# Nanobody variants against a strand surface of a Thermomonosporaceae ATP-binding protein

The site on this ATP-binding protein from Thermomonosporaceae posed a mixed chemical problem. Its strands presented backbone groups available for hydrogen bonding, with bulky tryptophans set among arginines and an aspartate, and a nonpolar stretch of loop nearby. A binder had to cover the greasy parts without stranding the polar ones away from water.

Target sequence: MPAVLLAPESPPLVLEPSDQAPAKARCYLTERFHELGHDDDFVGRLVVTELVTNSYKHVGVGRIVVRVFPDGCKPLTVIEVEDEGTALPVVRDEDGDAESGRGLLLMTQMVHDWGVRRLGKDGKIVWARCAR

Starting nanobody (VHH): EVQLVESGGGLVKPGGSLRLSCAASGFTLSEYTAAWFRQAPGKEREFVSAISFVGIITYADSVKGRFTISRDNAKNSLYLQMNSLRAEDTAVYYCAASTVYSSLKLLISDVDYWGQGTLVTVSS

This is the structural model for those sequences.
Amino acid sequence: MPAVLLAPESPPLVLEPSDQAPAKARCYLTERFHELGHDDDFVGRLVVTELVTNSYKHVGVGRIVVRVFPDGCKPLTVIEVEDEGTALPVVRDEDGDAESGRGLLLMTQMVHDWGVRRLGKDGKIVWARCAR
Amino acid sequence: EVQLVESGGGLVKPGGSLRLSCAASGFTLSEYTAAWFRQAPGKEREFVSAISFVGIITYADSVKGRFTISRDNAKNSLYLQMNSLRAEDTAVYYCAASTVYSSLKLLISDVDYWGQGTLVTVSS
């Protein structure tokens, strides 16, 4: 949602779902963070790894679109991952069986906030905002 | 055709309790983030609580521990149990639905559908 209110300046990364997608997303993230003046991209790499991994493992079809841009109002950087699936992220750690749920819990502790915007039947955007 | 209709507001003494209800029609509430906002006289509308389509419940700090949000999917309804009420809880309470989940709070600009509101007055 935050990204929709502010026009991104750089082109997004478009990926096919695969086990190579997280590595490509991390390279893109590092370049974008460098362009935006960040010295430290550890949290950003964690975020994009988690979000892209969830996308290819749980949706597995269509395209994955990654965008990285500054928040217009706060000193935060926005990471968005859009996919074409309707499966929603799950935040779980109680049973220990949901591998993706543990990653979302860790991400929640490290980012300013995160969320999901449903695109109806066309997919979803999962977004996170990181401190600069 | 989309409607959110609140009920259960009224006058209550400090320390008392009220339960607000919101009936949704024209859409399936559990597919949305369902939320309560409130607006005190002369103030901006503020977030109170939400239960999201991803299953996470969030409360504003000012109500945490006193208010409990719940949802009944069979009745397509949202509830807010308000205990230990204070004068500063006096406000019009609004039911809201959004296609957005946020881990911090739902913004007014994220809301797709609003109810008409129900007045809660906390006074001795």
């Amino acid at each position: 949602m935050p990204a929709v209110l502010l026009a991104p300046e750089s082109p997004p990364l478009v990926l096919e779902p695969s086990d190579q997608a997280p590595a490509k997303a991390r390279c893109y993230l590092t370049e974008r963070f460098h362009e935006l003046g960040h010295d430290d991209d550890f949290v950003g790499r964690l975020v994009v790894t988690e979000l892209v991994t969830n996308s290819y493992k749980h949706v597995g079809v269509g395209r994955i679109v990654v965008r990285v841009f500054p928040d217009g109002c706060k000193p935060l950087t926005v990471i968005e991952v859009e996919d074409e699936g309707t499966a929603l992220p799950v935040v779980r750690d109680e049973d220990g069986d949901a591998e993706s749920g543990r990653g979302l819990l860790l991400m929640t502790q490290m980012v300013h906030d995160w969320g999901v915007r449903r695109l109806g039947k066309d997919g979803k955007i999962v977004w996170a905002r990181c401190a600069r | 055709e989309v409607q959110l209709v609140e009920s259960g507001g009224g006058l209550v003494k400090p320390g008392g309790s009220l339960r607000l209800s919101c009936a949704a029609s024209g859409f399936t509430l559990s597919e949305y983030t369902a939320a309560w906002f409130r607006q005190a006289p002369g103030k901006e509308r503020e977030f109170v609580s939400a239960i999201s389509f991803v299953g996470i419940i969030t409360y504003a700090d000012s109500v945490k521990g006193r208010f409990t949000i719940s949802r009944d999917n069979a009745k397509n309804s949202l509830y807010l149990q308000m205990n230990s009420l204070r004068a500063e809880d006096t406000a019009v309470y609004y039911c809201a639905a959004s296609t957005v989940y946020s881990s911090l709070k739902l913004l007014i600009s994220d809301v797709d559908y609003w109810g008409q509101g129900t007045l809660v007055t906390v006074s001795s």

Numbering runs sequentially along each chain and follows no antibody scheme. All structures and effects on binding were computed, and none was tested by experiment.

In the starting model, the binder's CDR3 ran along target residues D113 to R118, its CDR2 lay mainly against the target loop around L88 and P89, and its CDR1 reached target R118. Each mutant was made from the running best, initially this design, and compared with it. All replacements were in the binder.

## 1. S103N

Binder S103, in CDR3, lay against target W114 and hydrogen-bonded to its backbone. S103N was predicted to be unfavorable for binding. The mutant could not be placed reliably on the target. Asparagine can also form hydrogen bonds, but it was probably too large for a spot where the backbones ran so close.

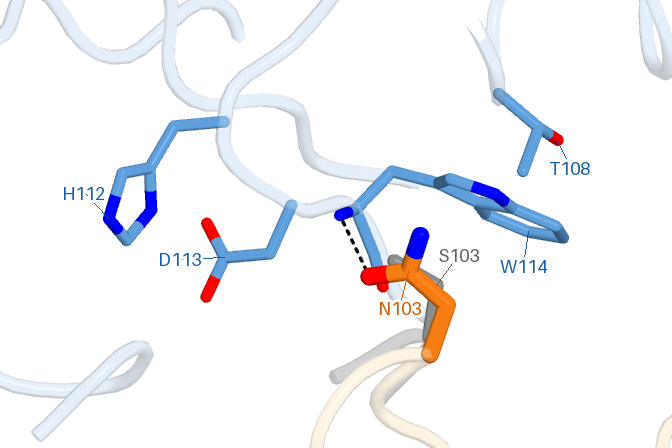
S103N is shown with the old side chain in gray, the new one in orange, and target T108, H112, D113 and W114 in blue. Only one of the repeated predictions is pictured each time, with dashes for its possible hydrogen bonds; the text goes by what most predictions agree on, which may be fewer bonds.

## 2. Y32V

Binder Y32, in CDR1, only grazed target R118. With Y32V in place, the binder was predicted to underperform the running best. No dependable binding arrangement emerged. So light a contact hardly explained the loss, though the ring may have supported the binder's own loops.

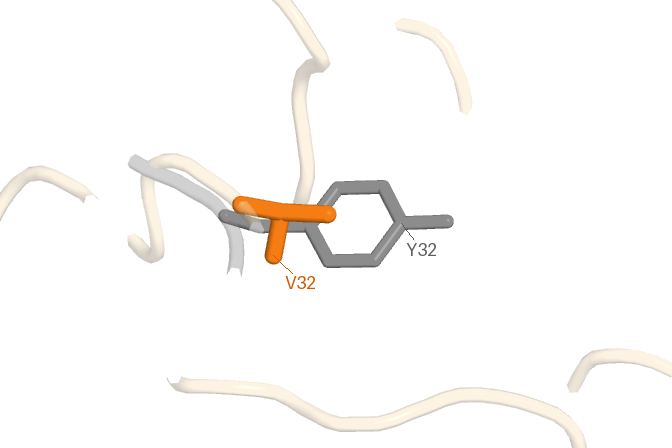
Y32V is shown with no target residue near enough to be drawn.

## 3. F53M

Binder F53, in CDR2, rested against target L88, V116 and R118. The modeled grip of the F53M mutant loosened, and its position on the target became uncertain. Methionine is also nonpolar, so the broad, rigid shape of the ring probably mattered in addition to its greasiness.

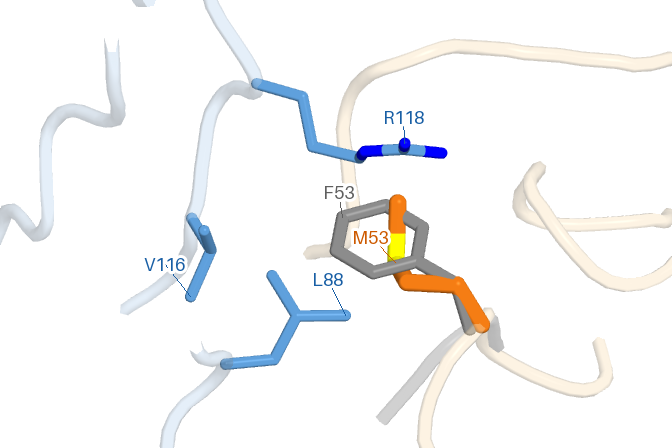
F53M is overlaid on the earlier design's pose, beside target L88, V116 and R118.

## 4. Y101E

Binder Y101, in CDR3, covered target W114 and G115 while its backbone hydrogen-bonded to that of target V116. Y101E was computed to be unfavorable for binding, and no convincing complex resulted. Glycine leaves room for a ring to lie over a strand, and a charged glutamate would probably fill that space poorly.

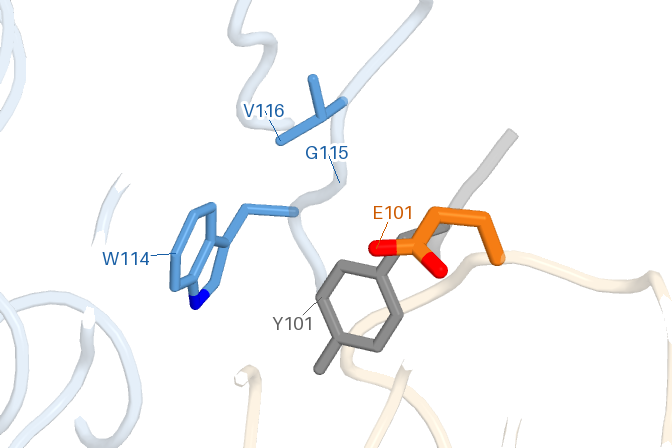
Y101E appears beside target W114, G115 and V116.

## 5. E31T

Binder E31, in CDR1, hydrogen-bonded to target R118 through its backbone. With E31T in place, the binder was predicted to match the running best, and the replacement was not carried forward. T31 made the same bond. Any side chain can leave a backbone contact intact, which likely explained why losing the charge mattered little.

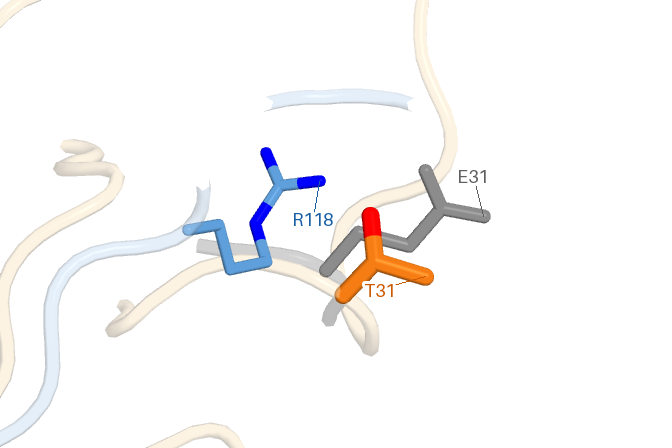
E31T is shown next to target R118.

## 6. S102R

Binder S102, in CDR3, sat against target W127. The predicted grip of the S102R mutant tightened greatly, and it became the running best.

R102 still touched target W127 but came near the like charge of target R117, and binder Y101 lost its contact with target G115. These changes did not account for so large a gain. Arginine can lay its flat, charged tip over a tryptophan ring, and the nearby target D113 may have offset the repulsion, but both ideas were inferences.

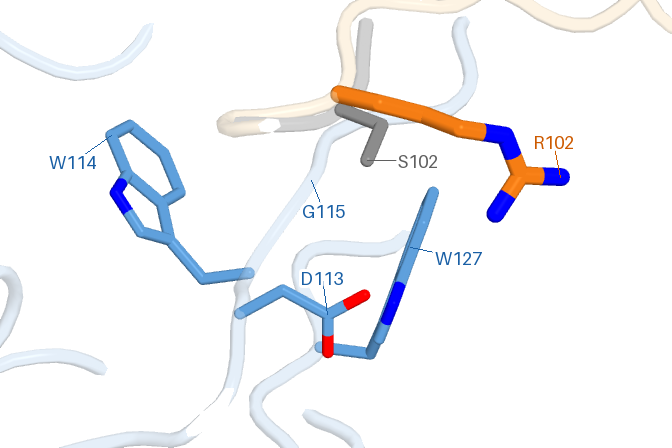
S102R is drawn among target D113, W114, G115 and W127.

## 7. S103Y

In the running best, now carrying R102, binder S103 still nestled against target W114 and bonded to its backbone. S103Y was predicted to be strongly unfavorable for binding, leaving no trustworthy placement. Like asparagine, tyrosine probably crowded the paired backbones, suggesting that the position needed a small side chain.

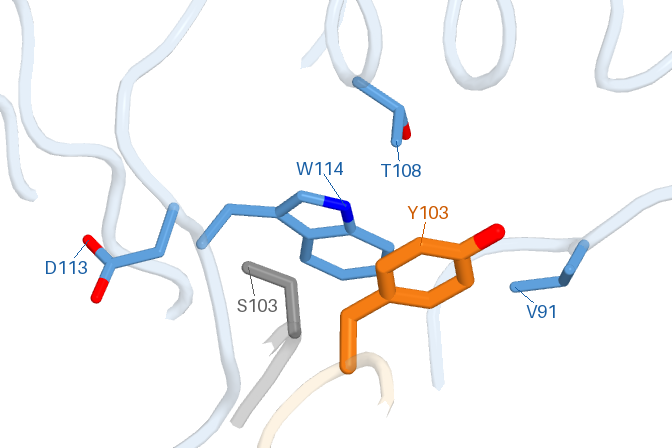
S103Y appears with target V91, T108, D113 and W114.

## 8. R102M

Binder R102 leaned on target W127, close to the positive target R117. With R102M in place, the binder was predicted to fall far short of the running best. Its binding mode was unresolved. Methionine offered length without charge repulsion, so arginine's charged tip apparently contributed more than it cost.

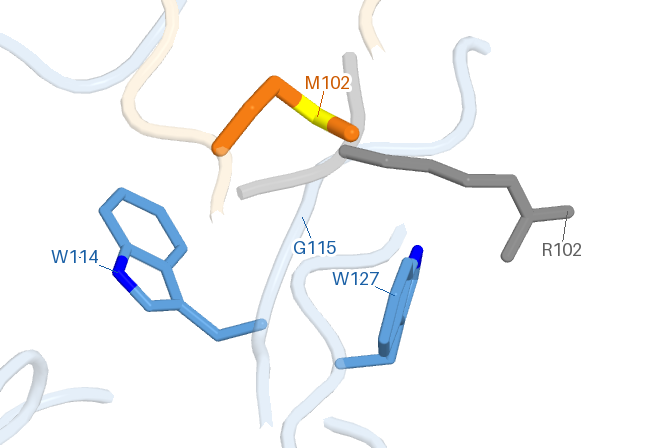
R102M is shown near target W114, G115 and W127.

## 9. T99I

Binder T99, in CDR3, shared a backbone hydrogen bond with target R118. The computed grip of the T99I mutant loosened sharply. I99 touched target R118, but the hydrogen bond was gone. The bulkier side chain, lacking a hydroxyl, may have shifted the main chain, so even a backbone contact could depend on the residue carrying it.

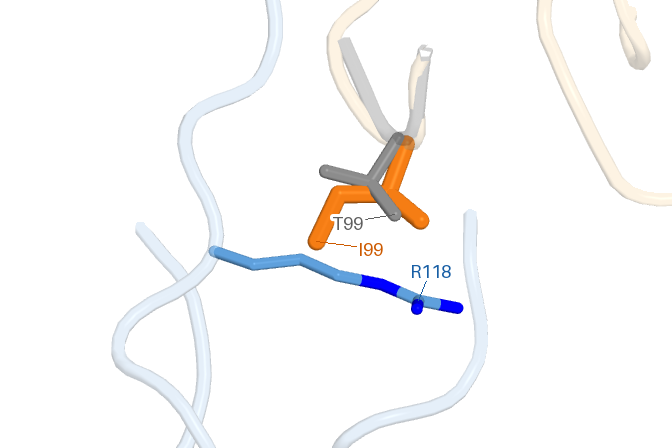
T99I is shown beside target R118, with the old binder laid onto the new pose.

## 10. Y32Q

Binder Y32 still made only glancing contact with target R118. Y32Q was predicted to be unfavorable for binding. Q32 had no persistent contact with the target. Glutamine's polarity evidently could not stand in for the ring, which again suggested a supporting role for tyrosine.

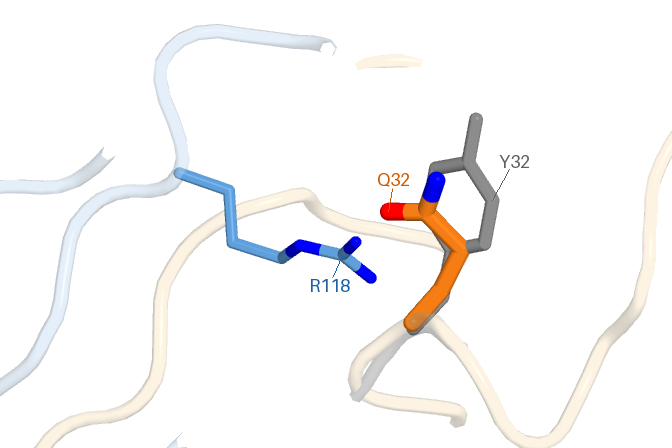
Y32Q is drawn with target R118.

## 11. R102T

Binder R102 lay against target W127 and near target R117. With R102T in place, the binder was expected to underperform the running best by a wide margin, and its location on the target was doubtful. Serine, methionine and threonine had all fared much worse than arginine, suggesting a need for reach and positive charge together.

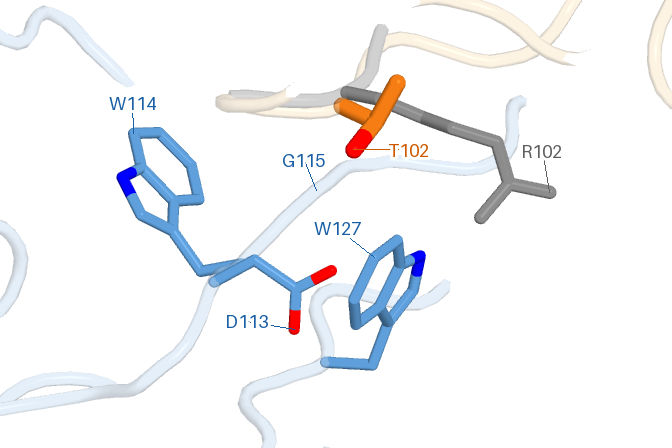
R102T appears among target D113, W114, G115 and W127.

## 12. Y101R

Binder Y101 contacted target W114 and paired with the backbone of target V116. The modeled grip of the Y101R mutant loosened greatly, with no reliable geometry to inspect. Since both a negative and a positive replacement had lost ground, removal of the neutral aromatic ring was the likely common cause.

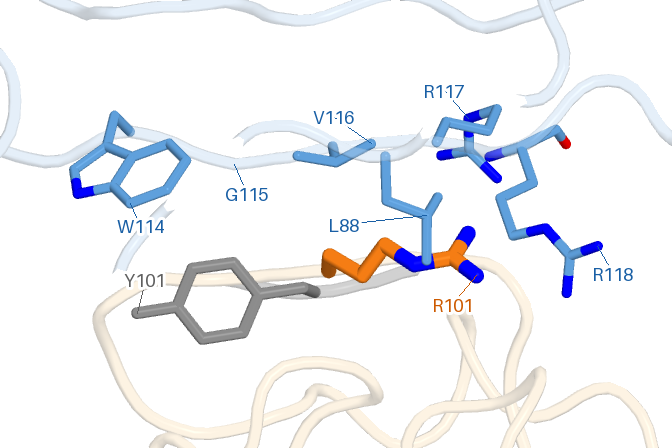
Y101R is overlaid on the earlier design's pose, with target L88 and W114 through R118.

## 13. Y32R

Binder Y32 brushed target R118. Y32R was computed to be highly unfavorable for binding, and R32 found no lasting partner on the target. Loss of the ring fitted all the results at this position, while a positive charge near target R118 may have added a further penalty.

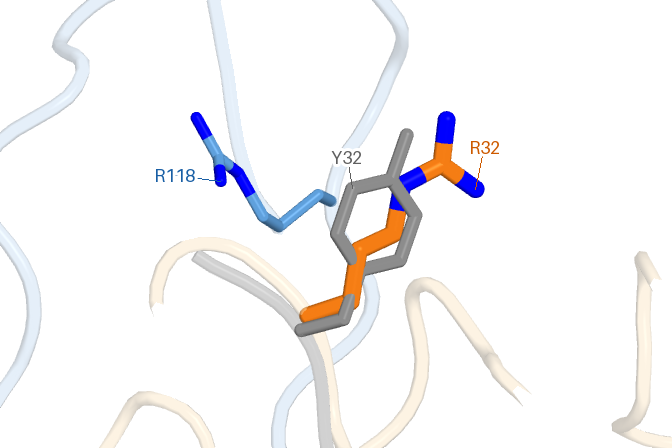
Y32R is shown alongside target R118.

## 14. D110S

Binder D110, in CDR3, had only marginal contact with target R117. With D110S in place, the binder was predicted to trail far behind the running best.

S110 made no consistent target contact. Elsewhere, binder V54 gained contact with target P89, and binder R102 formed a salt bridge with target D113 while approaching the like charge of target R129. The new salt bridge did not rescue the mutant. The aspartate may have balanced an arginine-rich interface, since charges can interact without touching.

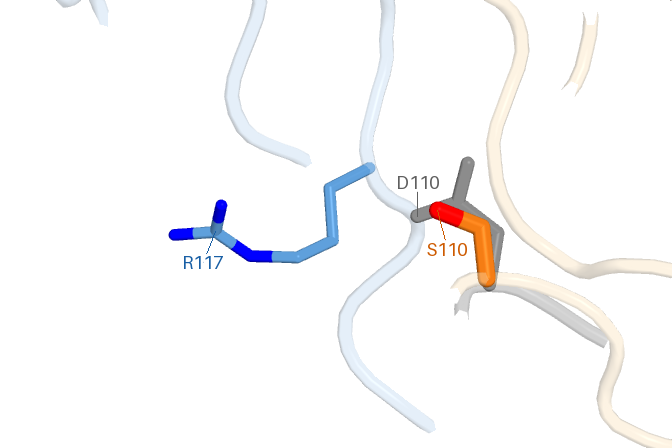
D110S is drawn beside target R117.

## 15. F53Q

Binder F53 spanned target L88, V116 and R118. The predicted grip of the F53Q mutant weakened severely, and no well-defined complex emerged. A polar amide would be a poor partner for leucine and valine. Together with the methionine result, this pointed to a preference for an aromatic ring.

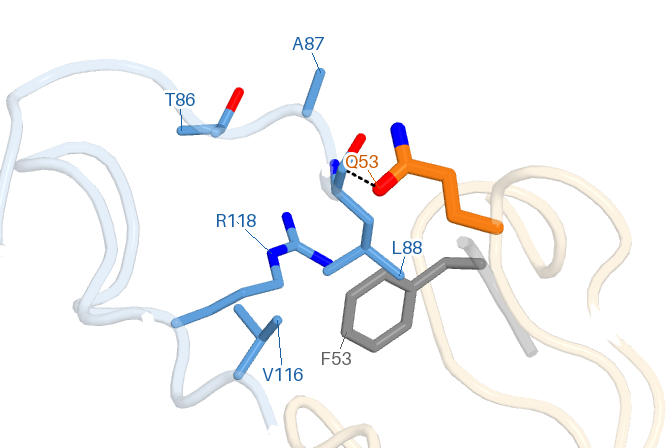
F53Q appears with target T86, A87, L88, V116 and R118.

## 16. D110A

Binder D110 lay just within reach of target R117. D110A was predicted to be very unfavorable for binding, and the mutant had no credible placement. Neither polar serine nor nonpolar alanine could substitute, so the carboxylate probably mattered, whether for charge balance or for the shape of CDR3.

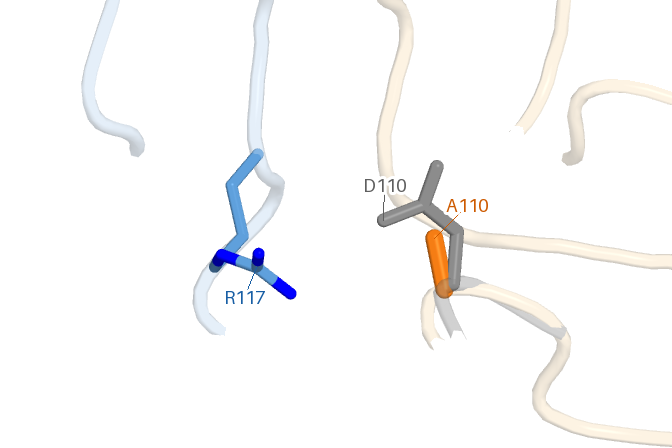
D110A is overlaid on the earlier design's pose, near target R117.

## 17. I56M

Binder I56, in CDR2, touched target V91. With I56M in place, the binder was predicted to outbind the running best, and the replacement was carried forward alongside S102R. M56 kept the contact with target V91, while binder V54 gained one with target P89. The flexible, unbranched methionine may have let CDR2 settle more closely against the target loop.

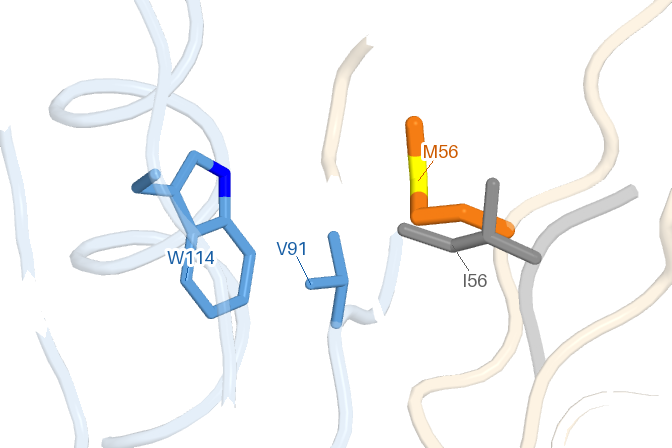
I56M is shown with target V91 and W114.

## 18. V54L

Binder V54, in CDR2, contacted target P89, V91 and W114 and shared a backbone hydrogen bond with V91. The modeled grip of the V54L mutant tightened, making it the running best.

L54 met target L88, P89 and W114 but gave up the interactions with target V91, and binder Y101 lost some packing against target V116. Leucine's longer reach probably filled the nonpolar space between loop and strand well enough to outweigh those losses.

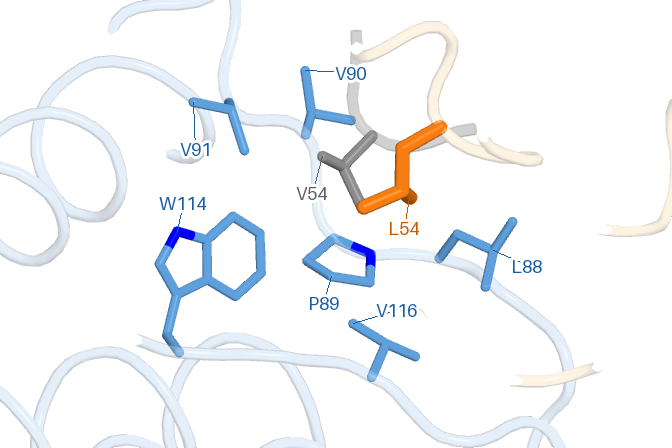
V54L is drawn among target L88, P89, V90, V91, W114 and V116.

## The overall best design

The overall best carried V54L+I56M+S102R. It was predicted to bind far better than the start, and its interface was modeled with confidence.

Final sequence: EVQLVESGGGLVKPGGSLRLSCAASGFTLSEYTAAWFRQAPGKEREFVSAISFLGMITYADSVKGRFTISRDNAKNSLYLQMNSLRAEDTAVYYCAASTVYRSLKLLISDVDYWGQGTLVTVSS

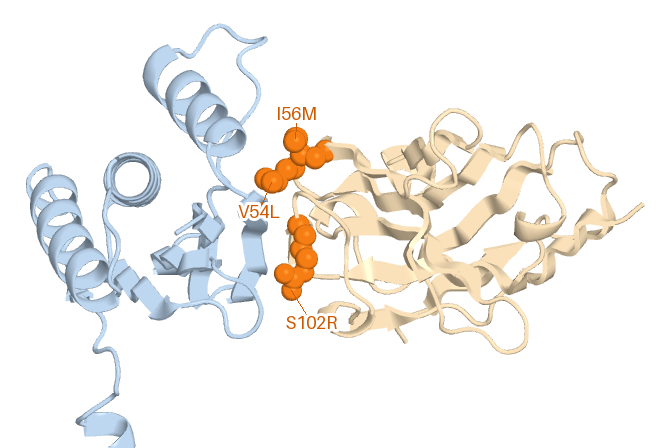
The whole final complex is shown with the target in pale blue, the binder in pale orange, and the side chains of V54L+I56M+S102R as orange spheres.

## What this target wanted from a binder

The predictions favored a CDR3 paired with the target strand, with the backbones of binder T99, Y101 and S103 bonded to target R118, V116 and W114, respectively. Among the side chains tried, they preferred threonine at binder position 99, an aromatic ring at 101 and a small serine at 103. Arginine at 102, against target W127, gave the largest predicted gain. Binder V100 and L104 touched target R117 and D113 but were never varied.

In CDR2, the predictions favored nonpolar cover: phenylalanine at 53 over target L88, V116 and R118, and leucine at 54 against target L88, P89 and W114. Methionine at 56 also helped, perhaps indirectly, since it was not among the final design's main contacts.

Binder position 31 tolerated threonine, but Y32 and D110 were best retained despite their faint contacts. The predictions argued against added bulk at binder positions 99 and 103, charged residues at 101, removal of the rings at 32 and 53, and neutral replacements for R102 or D110.